Q: The target is serine O-acetyltransferase from Pseudokineococcus marinus: MVHPSVRIGAGVTLYHRVTLGVRGGHQGPTLEDDVYVGTGAAVLGPVQLGAGCSVGANAVVVRDVEPGATAVGVPSHGRDRG

The starting antibody Fv, numbered sequentially along its heavy (H:) and light (L:) chains, is: VH: DVQLQESGPGLVKPSQSLSLTCSVTGYSITGGGLWNWIRQFPGNKLEWMGYIMFKGRERYNPSLKNRVSITRDTSKNQFFLKLNSVTAEDTARYYCTRNDGGSKYWGQGTLVTVSA VL: DIVMTQSQKFMSTSVGDRVSITCKASQNITKFLAWYQQKPGQSPKLLIYSASYNQTGVPDRFTGSGSGTDFTLTINNMKSEDLADYFCQQRLTKPKTFGAGTKLELK

Structure prediction before any mutation:
Amino acid sequence: MVHPSVRIGAGVTLYHRVTLGVRGGHQGPTLEDDVYVGTGAAVLGPVQLGAGCSVGANAVVVRDVEPGATAVGVPSHGRDRG
Amino acid sequence: DVQLQESGPGLVKPSQSLSLTCSVTGYSITGGGLWNWIRQFPGNKLEWMGYIMFKGRERYNPSLKNRVSITRDTSKNQFFLKLNSVTAEDTARYYCTRNDGGSKYWGQGTLVTVSA
Amino acid sequence: DIVMTQSQKFMSTSVGDRVSITCKASQNITKFLAWYQQKPGQSPKLLIYSASYNQTGVPDRFTGSGSGTDFTLTINNMKSEDLADYFCQQRLTKPKTFGAGTKLELK
């Protein structure tokens, strides 16, 4: 599932069941070059995934990820993602 | 502890090629991250030149793509900058850096002067 | 290329002051703006990413704000160790361009 506002760089890998969507607004994420998004992960809102970063399987990302970083887990905001 | 150290000639003649080595200790350049070259001109202006990422893919600043190449030797844990057809405008301090999420690791930088 | 303008090349300040350094982008970069600090004789260090988030280990007296084209780095309760050059960088599109820098000096 990829919202139309999403921008995706070169060499990005999206595994199965990835969601790139909005979060209370109109703008989805921007994925820089060489980003890896693991199966079942969701990246939501106007966030930047820095070049070469990795998003772990089933992670929920709602904040920017710095280049080369690894993002895992789900934010503890009291909101279920199902 | 990760350390990066630049090495290479400090003086290069116009029209020749500039070649620099970044030697990395404390972490394998194939283990993760982006391995960058960034230069800083007189007057402190910074310019990202390009990277080679841990899987070997290279990305370059479009303004430099015809002159710059970045390669590596994983057995020596080193990566390299080559900049062709240099002019005095390429005089700068050249840094190698690693991006790994939050901590950007920077070498000390090496000054390269392009002069006849 | 997106041009990043830091209109103040030098700023005079005193220990304890509140200092604001500005950066303007030539086009909308949303919040994809970083701030770097460079002390004399040292390599640049990332302070702020995504316009307003402090990098790990960066004291709370540093704050970033803004979106779109106008961005500000604020240092509350200026300390002597904060004397440095400060650079903004846009991270929306390649090449990820830098501002020319602002140097903080003691009065």
């Amino acid at each position: 599932m990829v919202h139309p506002s999403v921008r995706i760089g070169a060499g990005v890998t999206l595994y199965h069941r990835v969601t790139l969507g909005v979060r209370g607004g109109h703008q989805g994420p921007t994925l820089e070059d060489d980003v890896y998004v693991g199966t079942g992960a969701a990246v939501l809102g106007p966030v930047q995934l820095g070049a070469g970063c990795s998003v772990g399987a089933n992670a929920v990302v709602v904040r920017d990820v710095e280049p080369g970083a690894t993002a895992v887990g789900v934010p503890s905001h009291g909101r279920d993602r199902g | 502890d990760v350390q990066l150290q630049e090495s290479g000639p400090g003086l290069v003649k116009p029209s020749q090629s500039l070649s620099l080595t970044c030697s990395v200790t404390g972490y394998s350049i194939t283990g993760g991250g982006l391995w960058n070259w960034i230069r800083q001109f007189p007057g402190n202006k910074l310019e990202w030149m390009g990277y080679i990422m841990f899987k070997g893919r290279e990305r370059y600043n479009p303004s430099l793509k015809n002159r710059v190449s970045i390669t590596r030797d994983t057995s020596k844990n080193q990566f390299f900058l080559k900049l062709n057809s240099v002019t005095a405008e390429d005089t700068a301090r050249y840094y190698c850096t690693r991006n790994d999420g939050g901590s950007k690791y920077w070498g000390q930088g090496t000054l390269v002067t392009v002069s006849a | 290329d997106i041009v990043m303008t830091q209109s103040q090349k030098f700023m005079s300040t005193s220990v304890g002051d509140r200092v604001s350094i500005t950066c303007k982008a030539s086009q909308n970069i949303t919040k994809f703006l970083a701030w770097y600090q460079q002390k004399p004789g040292q390599s640049p260090k990332l302070l702020i990413y995504s316009a307003s988030y402090n990098q790990t280990g960066v004291p709370d007296r540093f704050t970033g704000s803004g979106s779109g084209t106008d961005f500000t780095l604020t240092i509350n309760n200026m300390k002597s160790e904060d004397l440095a050059d400060y650079f903004c960088q846009q991270r929306l599109t390649k090449p990820k361009t830098f501002g020319a820098g602002t140097k903080l000096e003691l009065k």

A: Every structure and outcome here is a computational prediction, assessed where the proteins meet, rather than a measurement.

Q: What does H:Gly32Ala/H:Met53Thr/H:Phe54His do?

A: Predicted affinity rises, and this mutant becomes the reference. In CDR-H2, H:Thr53 rests against target Asp34, which methionine only grazed. H:Ala32 and H:His54 newly brush target Thr70 and Ser54, respectively. H:Arg59 also gains packing on Asp34, and L:Leu92 on target Gln48. A snugger fit may explain the gain, but no single replacement can take credit.

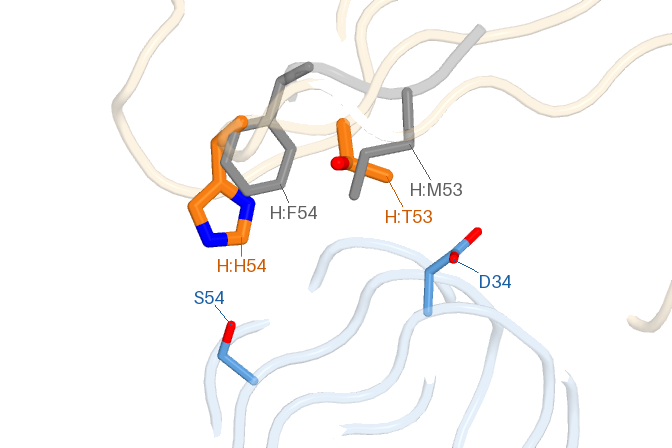
H:Met53Thr and H:Phe54His near Asp34 and Ser54, with old side chains gray, new ones orange and target residues blue. Here and below, any dashes link polar atoms that lie close in one sampled model; the discussion ignores those that don't recur across predictions.

Q: How about H:Tyr51Asn/H:Thr53Gly/L:Phe32Val?

A: It ranks far lower, with no reliable binding mode. In the reference, H:Tyr51 hydrogen-bonds to Asp34 and lies against Ala51, H:Thr53 touches Asp34, and L:Phe32 covers Gln48, Gly50, Asp64 and Val65. Shrinking them all probably removes too much contact surface.

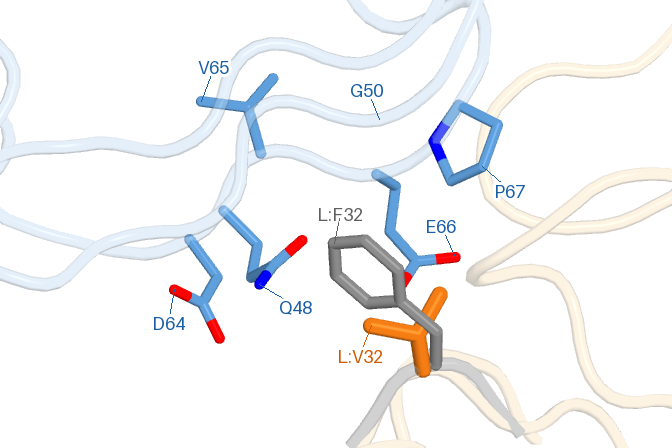
L:Phe32Val overlaid on the reference pose, near Gln48 and Asp64 through Pro67.

Q: And H:Tyr51Met/H:Gly101Asn/L:Ser50Gln?

A: Predicted affinity falls sharply, and the model cannot place the antibody with confidence. Methionine lacks the hydroxyl that H:Tyr51 offers Asp34. Glutamine may be too long to repeat the hydrogen bond from L:Ser50 to Glu66, and asparagine adds bulk where H:Gly101 skims Glu66 through Ala69.

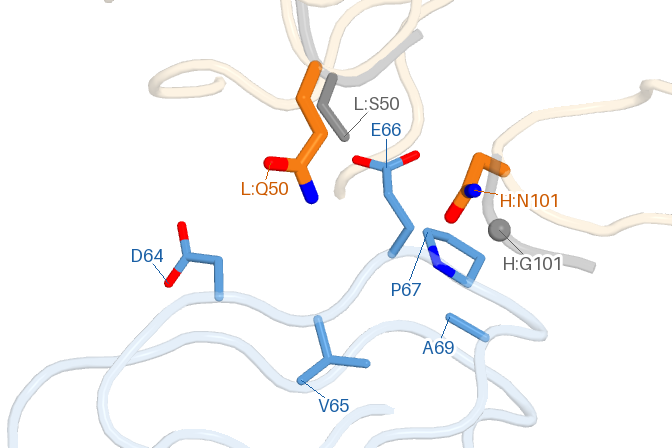
L:Ser50Gln and H:Gly101Asn overlaid on the reference pose, near Glu66, Pro67 and Ala69.

Q: What happens with H:Asp100Glu/L:Thr30Val/L:Phe32Trp?

A: This mutant ranks much lower and has no dependable pose. H:Asp100 only grazed Gly68 and Ala69, while L:Thr30 and L:Phe32 both leaned on Gln48. Tryptophan may not fit the phenylalanine's space, though the other replacements could also be responsible.

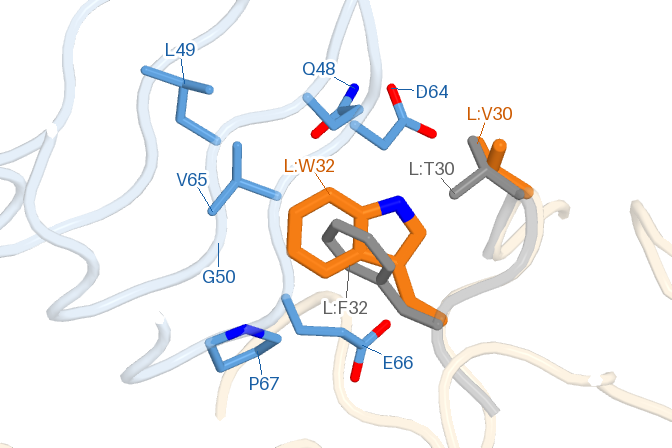
L:Phe32Trp and L:Thr30Val overlaid on the reference pose, near Gln48 and Asp64 through Pro67.

Q: What about H:Asn99Gly/H:Asp100Tyr/H:Gly101Asn, in CDR-H3?

A: Predicted affinity is far lower, and the placement is uncertain. The original residues make only light contact along target Glu66 through Ala69. Moving the glycine and adding a large ring could reshape the loop, which may matter more than those contacts.

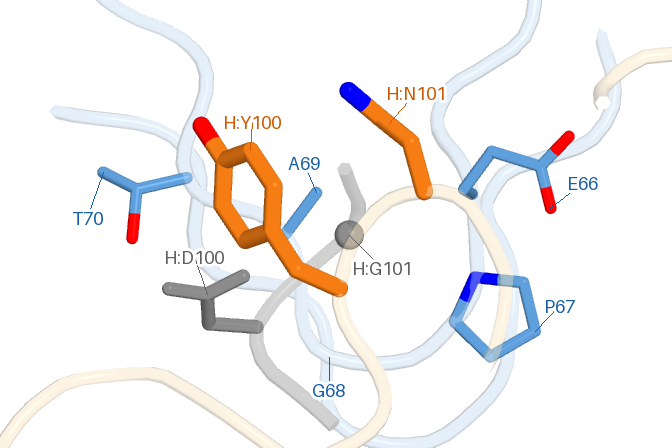
H:Asp100Tyr and H:Gly101Asn beside Glu66 through Thr70.

Q: What does L:Thr30Arg do alone?

A: Predicted affinity rises substantially, making this the new reference. Threonine at this CDR-L1 position simply lay against Gln48. Arginine keeps that contact, hydrogen-bonds to the Pro46 backbone and forms a salt bridge with Asp64. Its reach and positive charge appear to suit this acidic edge of the site, outweighing the lost contact between L:Phe32 and Gly50.

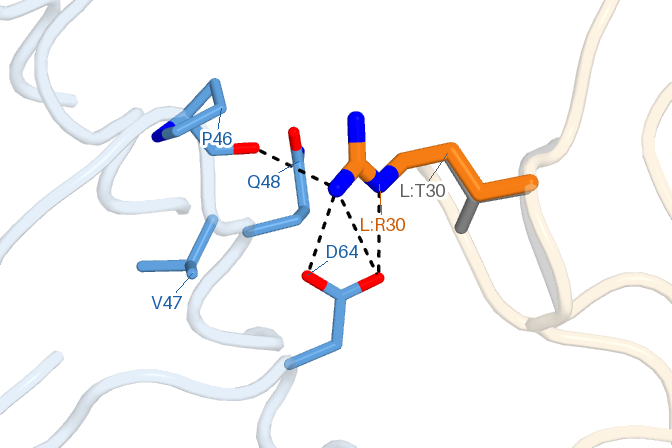
L:Thr30Arg with Pro46, Val47, Gln48 and Asp64.

Q: How does H:Thr53Arg/H:Arg59Tyr/L:Leu92Ile fare?

A: It ranks far below the reference. H:Arg59 formed salt bridges with Asp33 and Asp34 and hydrogen-bonded to the Ala10 backbone, whereas tyrosine merely rests on Asp34. H:Arg53 adds a bond to the Asp34 backbone and touches Gly52, but H:Tyr51 loses its hold on Asp34 and Ala51, and H:Lys55 leaves Tyr36. L:Ile92 retains the Gln48 contact. The disrupted network around the aspartates is the likely cost.

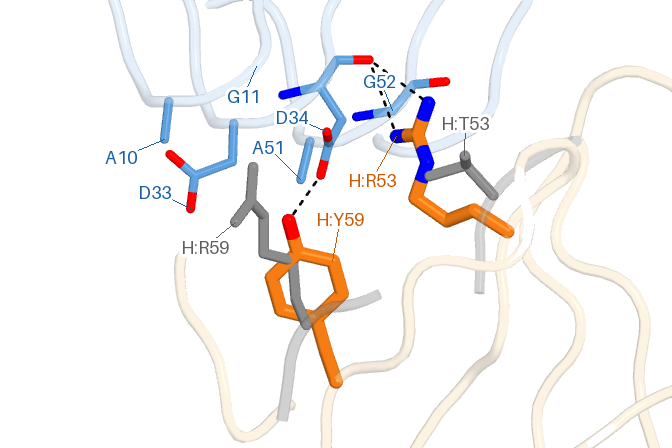
H:Arg59Tyr and H:Thr53Arg near Ala10, Asp33, Asp34 and Gly52.

Q: And H:Leu34Trp/L:Phe32Asn/L:Leu92Met?

A: Predicted affinity falls steeply, with no trustworthy pose. In CDR-H1, H:Leu34 sat against Pro67 and Gly68, where tryptophan may be too bulky. Asparagine gives up the broad ring that L:Phe32 spread over Gln48 and Asp64 through Pro67. What methionine does to the Gln48 contact of L:Leu92 is unclear.

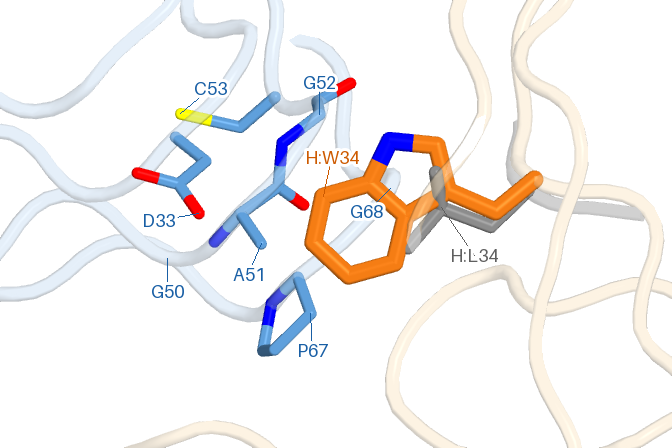
H:Leu34Trp overlaid on the reference pose, near Ala51, Gly52, Pro67 and Gly68.

Q: What comes of H:Arg59Tyr/L:Phe32Leu/L:Ser50Arg?

A: The mutant ranks much lower, and no convincing complex emerges. It removes the charge facing Asp33 and Asp34 and the aromatic ring at L:32. L:Arg50 might seem a good partner for Glu66, but serine already bonded to that residue through both backbone and side chain, so there may be little room.

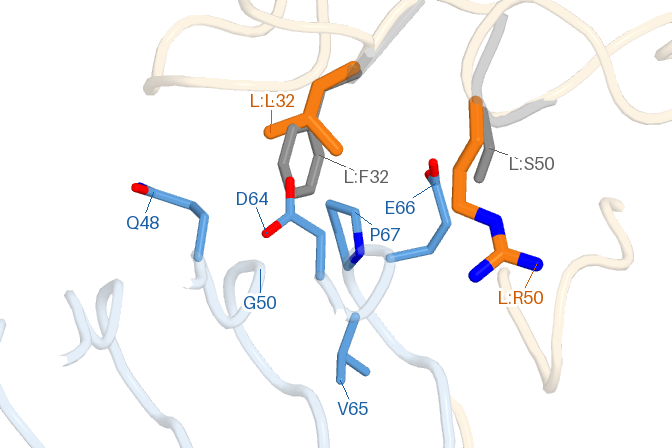
L:Phe32Leu and L:Ser50Arg overlaid on the reference pose, near Gln48 and Asp64 through Pro67.

Q: What about H:Gly101Val?

A: Predicted affinity is lower. Glycine made a backbone-to-backbone hydrogen bond with Pro67, while valine presses against Glu66 instead. H:Asp100 gains a backbone bond to Ala69, but L:Phe32 loses contact with Glu66. The branched side chain seems to shift the loop away from its close fit.

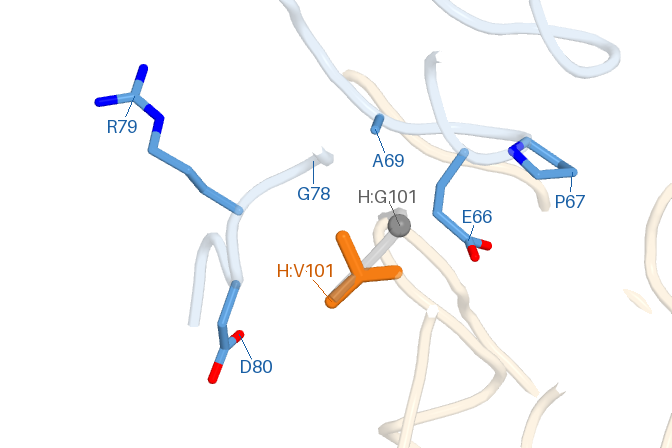
H:Gly101Val near Glu66, Pro67 and Ala69.

Q: And L:Thr93Leu?

A: Predicted affinity is essentially unchanged, so threonine stays. Either side chain at this CDR-L3 position only brushes Glu32, and the extra hydrophobic bulk apparently finds nothing to cover.

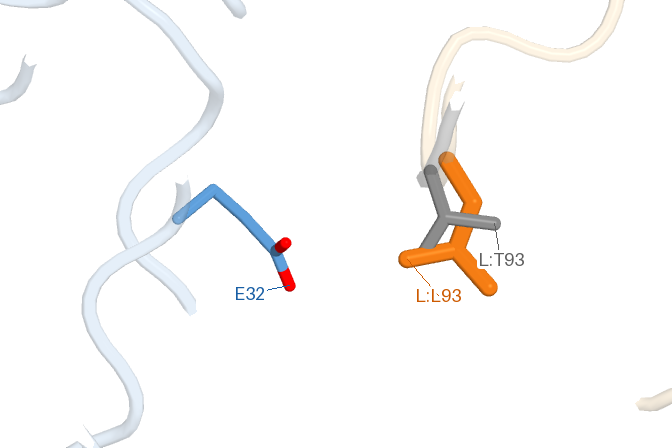
L:Thr93Leu beside Glu32.

Q: How does H:Leu34Ile/H:Arg59Tyr/L:Ser50Phe do?

A: It ranks far lower, without a credible pose. Tyrosine again cannot supply the salt bridges of H:Arg59, and phenylalanine has no hydroxyl to offer Glu66 as L:Ser50 did. Isoleucine also alters the shape facing Pro67 and Gly68. Each mutant carrying H:Tyr59 has fared badly, but always alongside other replacements.

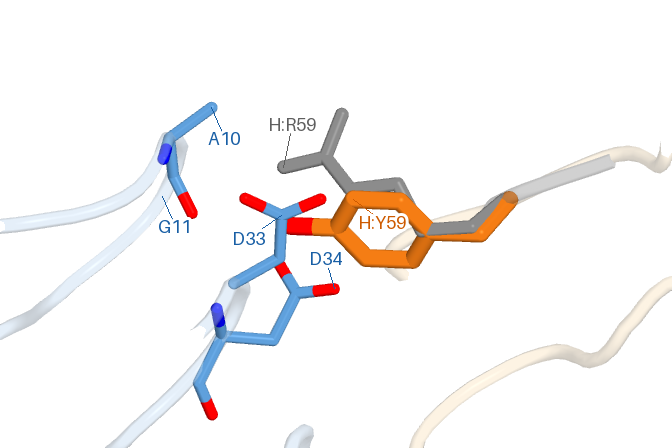
H:Arg59Tyr overlaid on the reference pose, near Ala10, Gly11, Asp33 and Asp34.

Q: What does L:Tyr49Phe change?

A: It ranks about level, and the reference is kept. This framework position makes only glancing contact with Glu66 with either ring, suggesting that the hydroxyl contributes little.

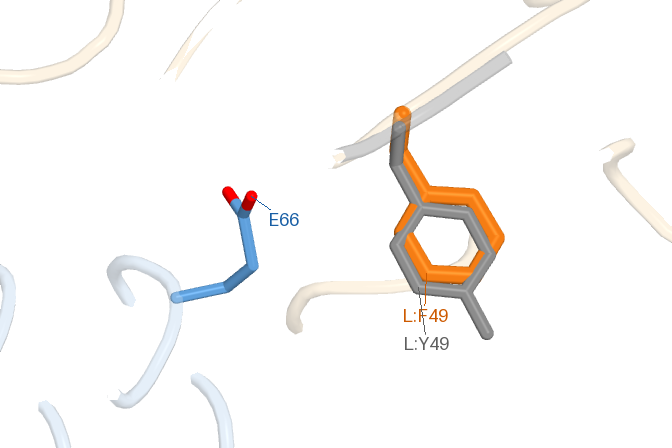
L:Tyr49Phe beside Glu66.

Q: What about H:Leu34Ile/H:Arg57Ala/L:Phe32Ile?

A: Predicted affinity falls a long way. Alanine loses the salt bridge that H:Arg57 made with Asp34 and hardly reaches it. L:Ile32 retains only Asp64 from the phenylalanine's broad footprint, and H:Ile34 trades Pro67 for Gly52 while keeping Gly68. New packing between L:Tyr49 and Glu66 apparently cannot compensate.

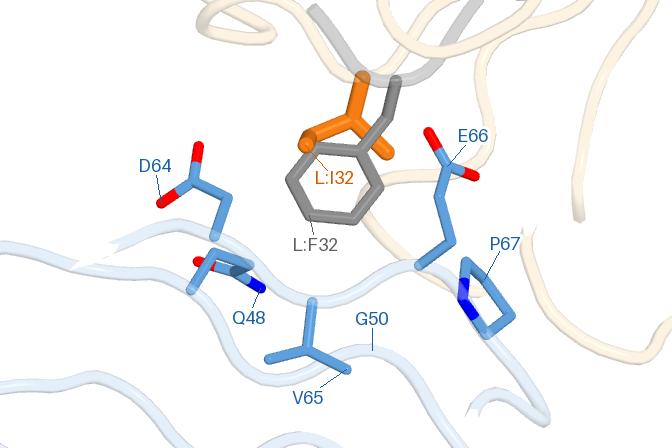
L:Phe32Ile near Gln48 and Asp64 through Pro67.

Q: And L:Phe32Met/L:Arg91Asn/L:Lys94Arg?

A: This mutant ranks lower. Methionine keeps only the ring's Pro67 contact. L:Asn91 still touches Pro67 but lacks the arginine's salt bridge to Glu66. L:Arg94 pairs with Asp33 as lysine did, while H:Arg59 loses its own bridge to Asp33. Reduced packing and charge pairing probably both contribute.

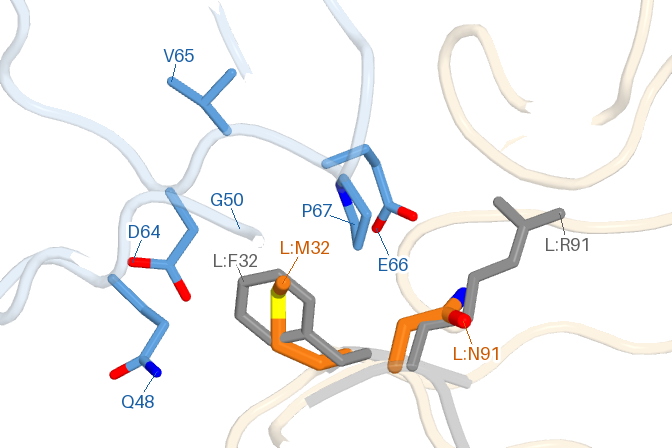
L:Phe32Met and L:Arg91Asn near Gln48, Glu66 and Pro67.

Q: What happens with H:Arg57Lys/L:Leu92Tyr/L:Lys96Phe?

A: Predicted affinity is higher, and this becomes the reference. H:Lys57 gives up the Asp34 salt bridge but still lies against that residue and hydrogen-bonds to the Gly11 backbone. L:Tyr92 keeps the packing on Gln48 and adds a bond to it through its own backbone. L:Phe96, like the lysine, only grazes Ala51. Elsewhere, L:Thr93 gains a hydrogen bond to Glu32, and L:Arg30 stops packing on Gln48. The new hydrogen bonds may explain the gain, though the replacements cannot be judged separately.

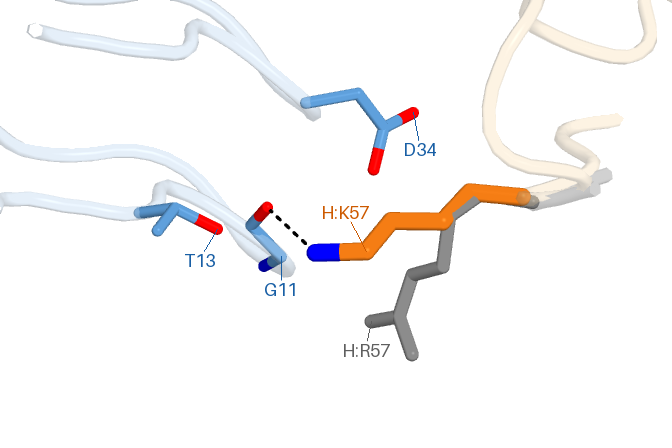
H:Arg57Lys with Gly11, Thr13 and Asp34.

Q: Which design is best overall?

A: The one carrying H:Gly32Ala/H:Met53Thr/H:Phe54His/H:Arg57Lys/L:Thr30Arg/L:Leu92Tyr/L:Lys96Phe. It ranks far higher than the start, with a confidently predicted interface: VH: DVQLQESGPGLVKPSQSLSLTCSVTGYSITGAGLWNWIRQFPGNKLEWMGYITHKGKERYNPSLKNRVSITRDTSKNQFFLKLNSVTAEDTARYYCTRNDGGSKYWGQGTLVTVSA VL: DIVMTQSQKFMSTSVGDRVSITCKASQNIRKFLAWYQQKPGQSPKLLIYSASYNQTGVPDRFTGSGSGTDFTLTINNMKSEDLADYFCQQRYTKPFTFGAGTKLELK

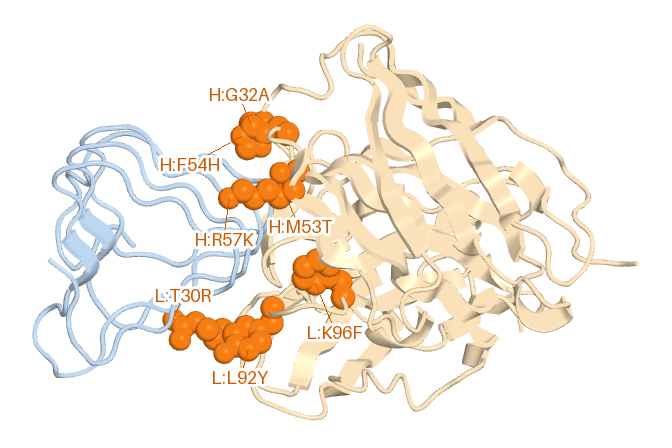
The whole final complex, with the target pale blue, the binder pale orange and side chains that differ from the start as orange spheres.

Q: What does this target want from a binder?

A: The predictions favor positive side chains facing its acidic loops: H:Arg59 at Asp33 and Asp34, L:Lys94 at Asp33, L:Arg91 at Glu66 and L:Arg30 at Asp64. Of these, only L:Arg30 has its benefit shown in isolation.

They also favor hydrogen-bond donors, with H:Tyr51 at Asp34, a small L:Ser50 at Glu66, and H:Lys57 and H:Asn99 reaching the backbone of Gly11 and Pro67, respectively. Packing comes from L:Phe32 across Asp64 through Pro67, H:Leu34 on Pro67 and Gly68, H:Thr53 on Asp34 and L:Tyr92 on Gln48.

The predictions argue against adding bulk at H:Gly101. Replacing L:Phe32, H:Tyr51, H:Leu34 or L:Ser50, or removing the charge at H:59 or L:91, also looks risky, although that evidence comes from combined replacements. More hydrophobic side chains at L:49 and L:93 bring no predicted gain.